The binder covers a surface of molybdopterin synthase catalytic subunit 1, from Actinomycetes, made of several strands, the end of a helix and the neighboring loops. The structures are computed, and every effect on binding described here comes from calculation rather than measurement.

Target sequence: MASTQASPQPEHPERADHPGERAAADPIALLAVRDTPLSLDEVFKAVGEDAAGGTALFVGTVRNHDGGAEVARLGYSAHPTAEVELRRVAERVVAAHPVRALAAVHRTGDLKVGEIAVIAAVSCPHRAEAFAACRMLIDDLKHEVPLWKHQTFGDGTEEWVGAC

Starting binder, a 74-residue minibinder: MRSLLEILQRAARGEFKDEDGRNYPPVRPENVDAILEESGADPNRLVTAEEAASIIWAFWRAHPEERPDLEDDY

Folding the sequences together gives this model.
Amino acid sequence: MASTQASPQPEHPERADHPGERAAADPIALLAVRDTPLSLDEVFKAVGEDAAGGTALFVGTVRNHDGGAEVARLGYSAHPTAEVELRRVAERVVAAHPVRALAAVHRTGDLKVGEIAVIAAVSCPHRAEAFAACRMLIDDLKHEVPLWKHQTFGDGTEEWVGAC
Amino acid sequence: MRSLLEILQRAARGEFKDEDGRNYPPVRPENVDAILEESGADPNRLVTAEEAASIIWAFWRAHPEERPDLEDDY
């Protein structure tokens, strides 16, 4: 029978004012811009947090834009500052929302239709803030991180996305 | 290396790779002159693909509405 009468530990300075909840030391768990396939399991594990009851994920995949039979590939390139800018975006999201853990990964190189281009994930105490934080993360990532894309058609011609 | 003007014109036509196979950011054809003016760079200056990408990206940061359609994929 284990003893239940262990002496209370004295209070010490590293304990928070709310002893049932601790601030995350670094809520940014994973940021990467990489040329290897992205893993949803890696990202979901990275944002696992016992104090979070809500985890929101966004998974962006390569679409088939043309209803014709043409096969397209989508290429992503990144400026060398892409990870620095991704961290700036992540820090802004952390400052604006009650983030417990955050992850964002973006693929570079050539992708086939259906491959994962981006995974963004945020865990928060509750679902509403998790969705809001994840939305801000993916929107700001898309606008502020220096990543760009182009299509390569089956005949070898190449085109920027959005070109007329 | 190519001149900045040549890179912008090639990117605007969808010719998006440098001699090392690195991609340039997309450039709307109507923005070539504005990119040159706002960068303050000599259009005939020879630049690397990375320098050209930085100049284009600085324009996008200043003019987010001029970026190509960001909603085509995700």

Round 1 makes L70W, D72Y and D73V in the binder's tail. L70 rests on target K142 and H143, D72's backbone bonds to target R63, and D73 pairs with target K142 and K149 while bonding to Y76. Predicted affinity decreases sharply. No reliable pose emerges; removing acids beside these lysines may contribute.

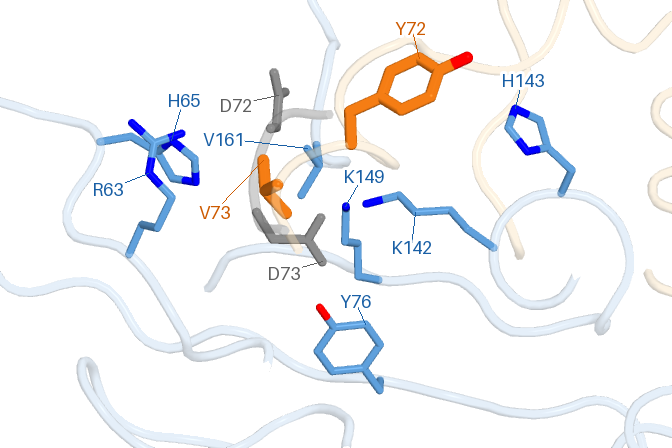
D72Y and D73V, overlaid on the earlier pose near target R63, K142 and K149, with old side chains gray, new ones orange and target residues blue. Here and below, any dashes link polar atoms that lie close in one sampled model; the text goes by what most predictions agree on, which may be fewer bonds.

Round 2 tries F16Y, R67K and Y74R. F16 lies against target H150, E158 and W160, and R67 bonds to the target backbone at K142 and H143. Y74 sits among target F58, G60, A117, V118, I138 and K142, hydrogen-bonding to H106. The calculation disfavors the variant. Its placement is uncertain, but arginine plausibly suits that largely nonpolar pocket poorly.

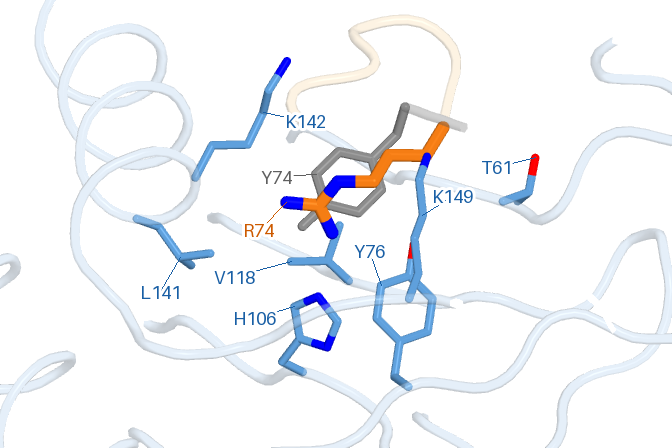
Y74R near target H106, V118 and K142.

Round 3 combines A11P, P26V and R67Q. A11's backbone bonds to target W160, P26 contacts target W148 and W160, and R67 holds the target helix's end. This is expected to be a weaker binder. Proline lacks a backbone NH and loses the bond, though binder A12 makes one instead. V26 keeps only W160, and Q67 loses arginine's bonds, perhaps for lack of reach.

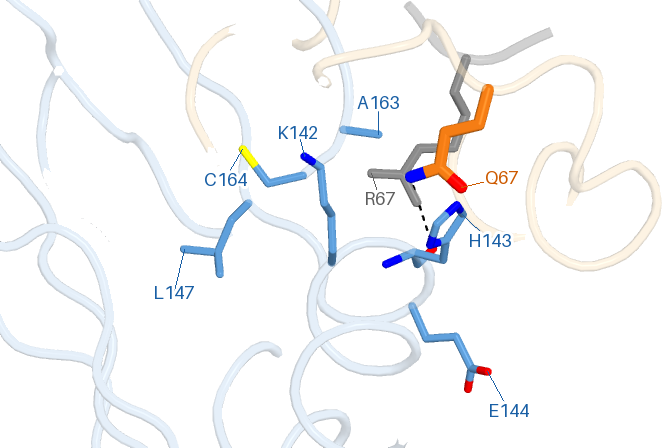
R67Q beside target K142 and H143.

Round 4 brings the loop substitutions K17I and Y24V. K17 forms a salt bridge with target E158, and Y24's backbone bonds to target W148. Predicted affinity increases, and this becomes the running best. The bridge disappears, V24 keeps the backbone bond, and binder N23 gains a hydrogen bond to W148. Valine favors an extended backbone, which may suit this strand edge, though neither substitution is tested alone.

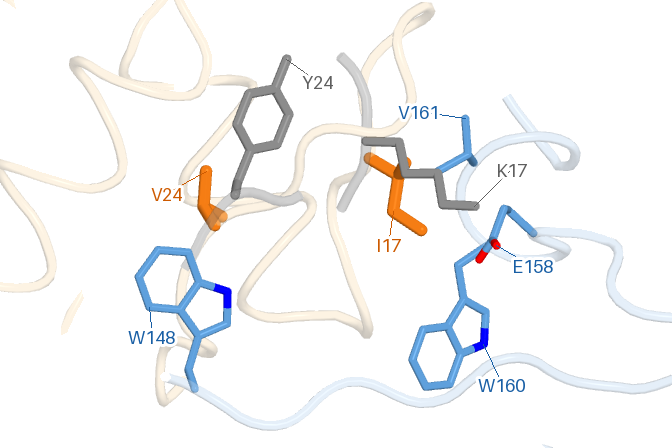
K17I and Y24V with target W148, E158 and W160.

Round 5 pairs V24Y with L70W, replacing the valine bonded to target W148 and the leucine on target K142 and H143. The calculation strongly disfavors the pair. The pose shifts, W70 moves onto target W148 and K149, and binder residues 23 and 24 lose bonds to W148. The bulky indole may be disturbing the loop's site.

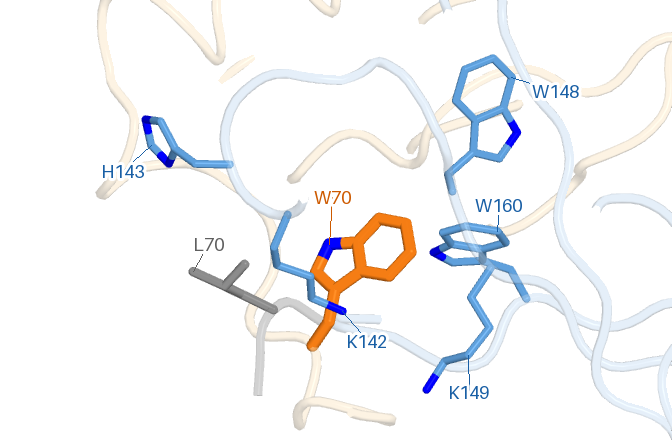
L70W among target K142, H143, W148 and K149.

Round 6 introduces E15S, V24A and D73L. E15 sits near the like-charged target E158, V24 bonds to target W148, and D73 engages target Y76 and K142. Predicted affinity decreases. A24 only grazes W148, while L73 settles against Y76, K142 and W148 without a salt bridge. Nonpolar contact and relief of repulsion apparently cannot offset the losses.

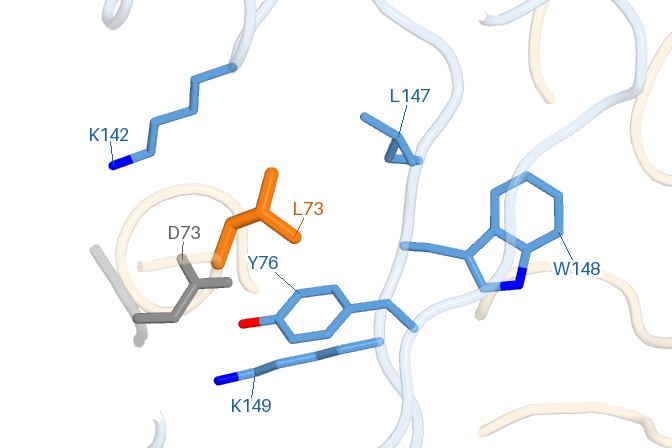
D73L beside target Y76, K142 and W148.

Round 7 tests R10Y, R67H and D72E. R10 has no lasting contact, R67 bonds to the target backbone, and D72 brushes target R63 and K149. A weaker binder is expected. Y10 reaches target W160, and E72 engages R63 and K149 but approaches the acidic target D66. That repulsion and the bonds lost by H67 are both possible causes.

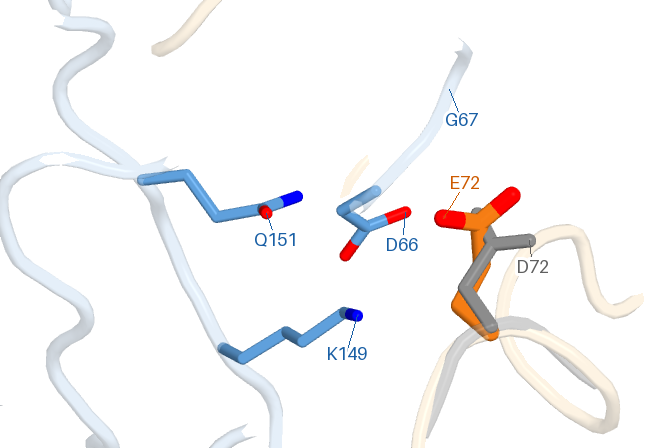
D72E near target D66 and K149.

Round 8 makes P25V, A53P and Y74H. P25 and A53 both lie against target W148, and Y74 fills its pocket. Predicted affinity falls steeply. No dependable pose is available, but proline could disrupt the binder's third helix, and histidine is smaller and more polar than tyrosine.

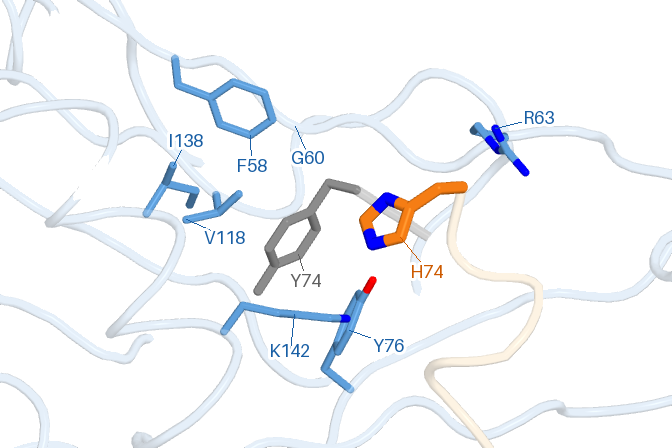
Y74H, overlaid on the earlier pose among target F58, V118 and I138.

Round 9 joins A41V, at a loop position with no steady contact, to L70W, on target K142 and H143. The calculation disfavors it. W70 keeps both partners and new salt bridges form elsewhere, but binder N23 loses bonds to target S77 and W148. The local contacts do not explain the decline.

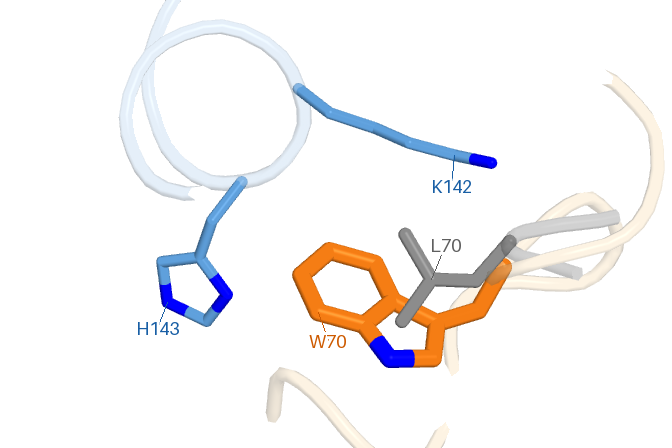
L70W against target K142 and H143.

Round 10 combines E15S, W57M and Y74N. E15 neighbors target E158, W57 in the third helix covers target V145 and P146, and Y74 occupies the pocket. This is expected to be a much weaker binder. The pose is unresolved; removing two aromatic rings probably sacrifices considerable buried surface.

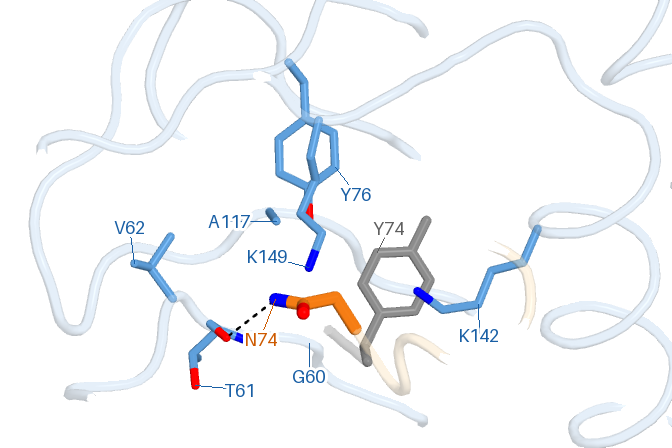
Y74N near target G60, A117 and K142.

Round 11 tries L5R, R45A and E50D. L5 and R45 make no stable target contact, while E50, in the third helix, leans on target P80. The calculation favors this variant, the new running best. D50 keeps P80 and adds a backbone bond to target H79, and binder R22 bonds to target A78's backbone. The shorter acid may let the helix sit closer, although the other substitutions could contribute.

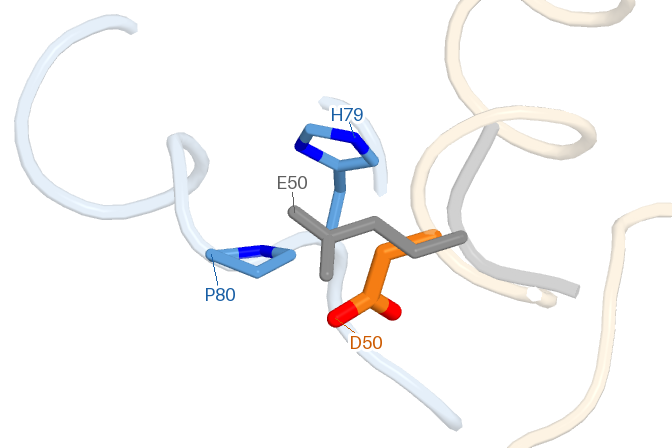
E50D beside target H79 and P80.

Round 12 makes F16P, V24Y and L70W. F16 now has no steady partner, V24 bonds to target W148, and L70 covers target K142 and H143. Predicted affinity decreases greatly. P16 stays free, while Y24 and W70 only skim the target. As in round 5, these larger rings together seem to fit poorly.

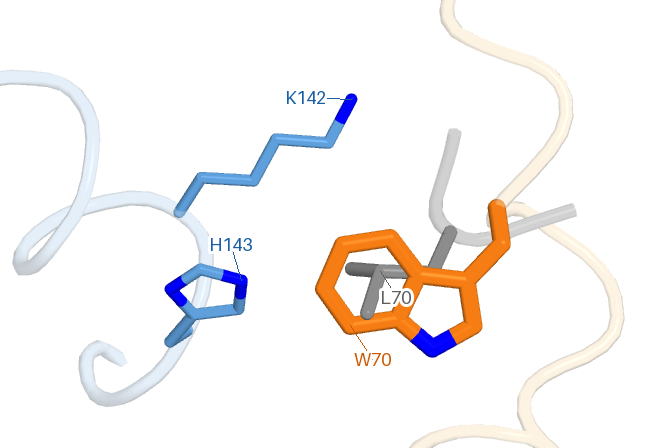
L70W near target K142 and H143.

Round 13 introduces R22S, W60F and R61Q. R22 bonds to target A78's backbone, while helix residues W60 and R61 graze target W148 and E144, respectively. A stronger binder is expected, and it becomes the running best. S22 and F60 make no lasting contact, but Q61 bonds to the target backbone at H143 and binder W57 does so at E144. Glutamine's amide may suit this exposed backbone, though its contribution is not isolated.

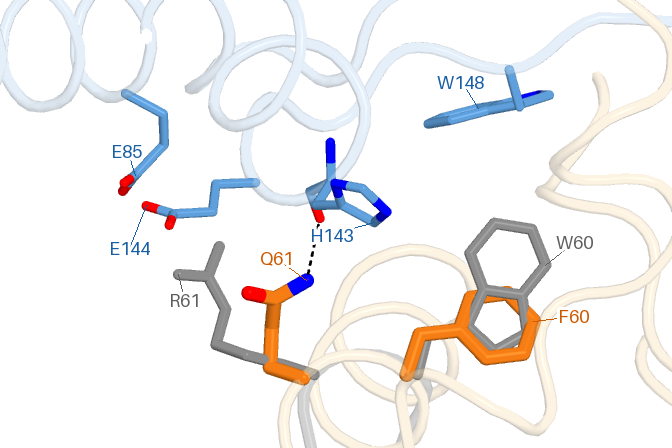
R61Q and W60F with target H143, E144 and W148.

Round 14 pairs P25E with D50F. P25 rests on target W148, and D50 contacts target H79 and P80. The calculation heavily disfavors the pair. With no trustworthy pose, the cause is open: glutamate gives up proline's ring against tryptophan, and phenylalanine may crowd P80.

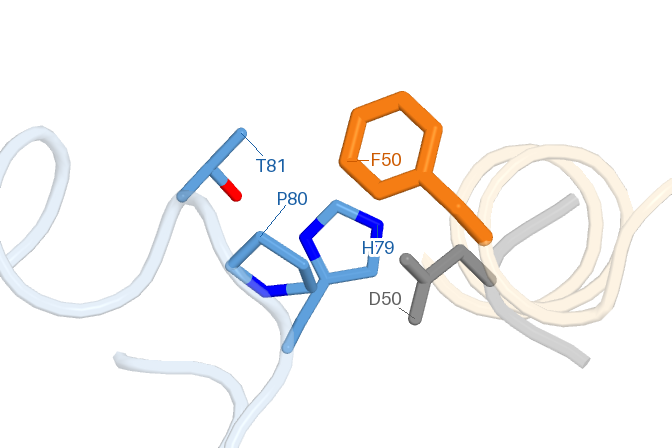
D50F near target H79 and P80.

Round 15 tests A53L, R67Q and Y74F. A53 lies against target W148, R67 bonds to the target helix's end, and Y74's hydroxyl can reach target H106. Predicted affinity drops sharply. The binder cannot be placed reliably. Phenylalanine lacks that hydroxyl, but crowding by L53 or losing arginine could matter as much.

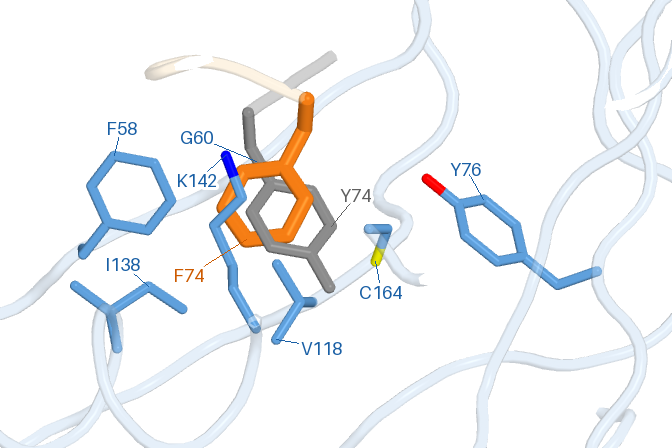
Y74F among target F58, V118 and I138.

Round 16 makes Q61N and D73W. Q61 bonds to target H143's backbone, and D73 engages target Y76, K142 and K149. This is expected to be a far weaker binder. N61 loses its bond, probably being too short. W73 spreads across those partners and target L147 and W148, but without the hydrogen bonds or salt bridge, suggesting that polar pairing outweighs bulk here.

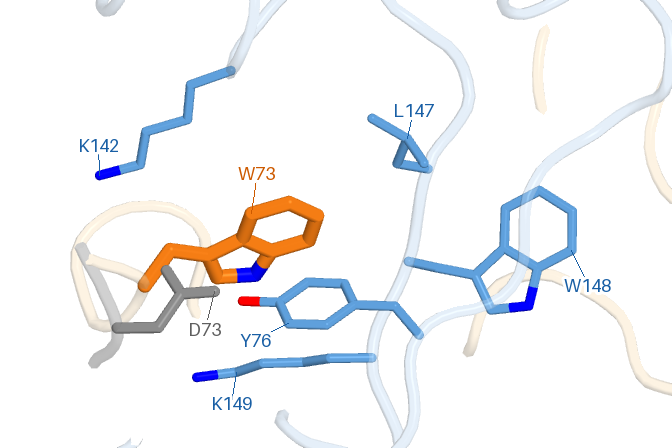
D73W against target Y76, K142 and K149.

Round 17 changes the tail with D72E, D73A and Y74N. D72's backbone bonds to target R63, D73 pairs with target K142, and Y74 fills the pocket. Predicted affinity decreases. E72 and A73 retain only glancing contacts, N74 has no steady one, and binder L70 lets go of K142. The tail appears to lose its anchorage.

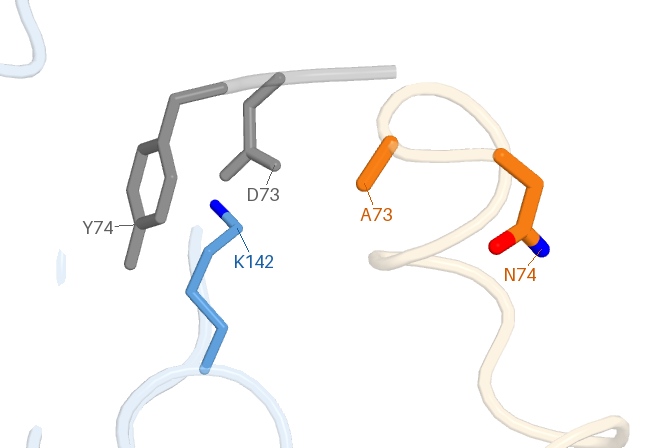
Y74N and D73A near target K142, with the old binder overlaid on the new pose.

Round 18 combines P25A, S54E and R67Q. P25 contacts target W148, S54 in the third helix hydrogen-bonds to target H79, and R67 bonds to the target backbone. The calculation strongly disfavors this set. No firm pose results; alanine may loosen the loop, and glutamate may be too long for serine's place.

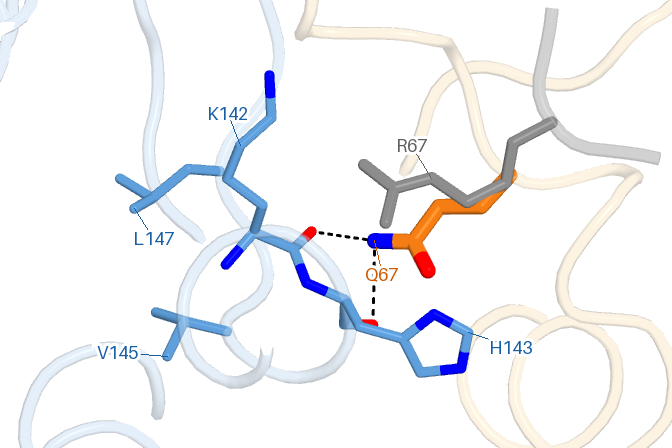
R67Q near target K142 and H143.

Round 19 tries F16R, P26R and Y74R. F16 has no stable contact, P26 lies on target W148, and Y74 sits in the pocket. A much weaker binder is expected. The pose shifts, none of the arginines finds a steady partner, and binder V24, L70 and D73 lose hydrogen bonds. Removing rings from two sites likely unseats the binder.

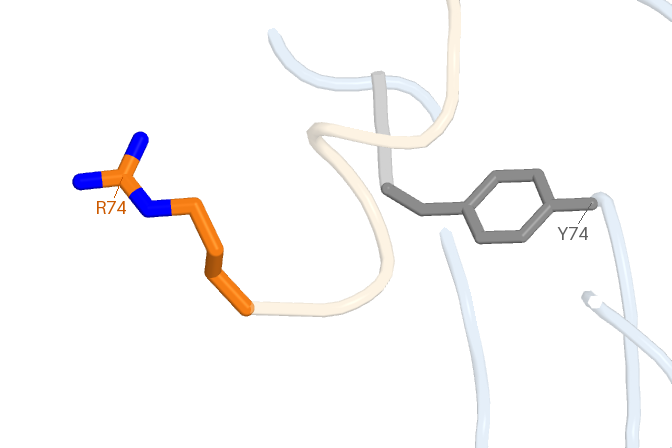
Y74R, with the old binder overlaid on the new pose and no target residue close enough to draw.

The overall best is the round 13 design, carrying L5R, K17I, R22S, Y24V, R45A, E50D, W60F and R61Q. Its modelled interface is confident, and its predicted affinity is far above the starting binder's.

Final sequence: MRSLREILQRAARGEFIDEDGSNVPPVRPENVDAILEESGADPNALVTADEAASIIWAFFQAHPEERPDLEDDY

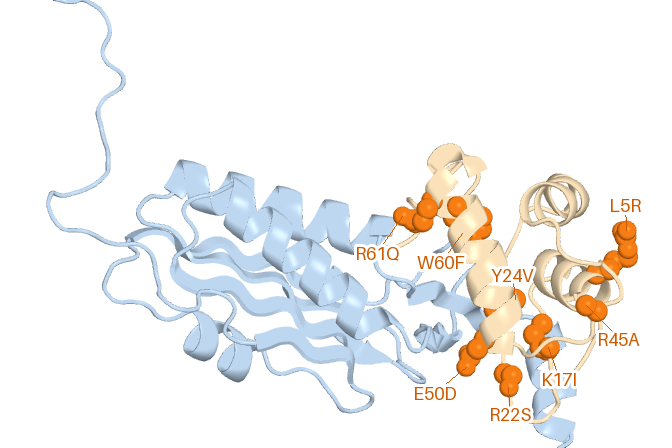
The final complex, with the target pale blue, the binder pale orange and side chains differing from the start as orange spheres.

With the caution that substitutions were always tested in groups, the predictions favor a tail with tyrosine at 74, filling the target's nonpolar pocket and bonding to H106. They favor aspartate at 73 against target K142 and Y76, and leucine at 70 on K142 and H143. The exposed target backbone at K142 to E144 suits hydrogen-bond donors with reach: binder R67, Q61 and W57, which also covers target V145 and P146.

Around target W148, they favor compact binder residues V24, P25, P26 and A53, with N23 supplying hydrogen bonds. Target H79 and P80 suit short polar side chains, binder D50 and S54. The changes to avoid, by these calculations, are tryptophan at 70, nonpolar residues at 73, shorter donors at 61 or 67, and any tested replacement of the loop prolines or Y74.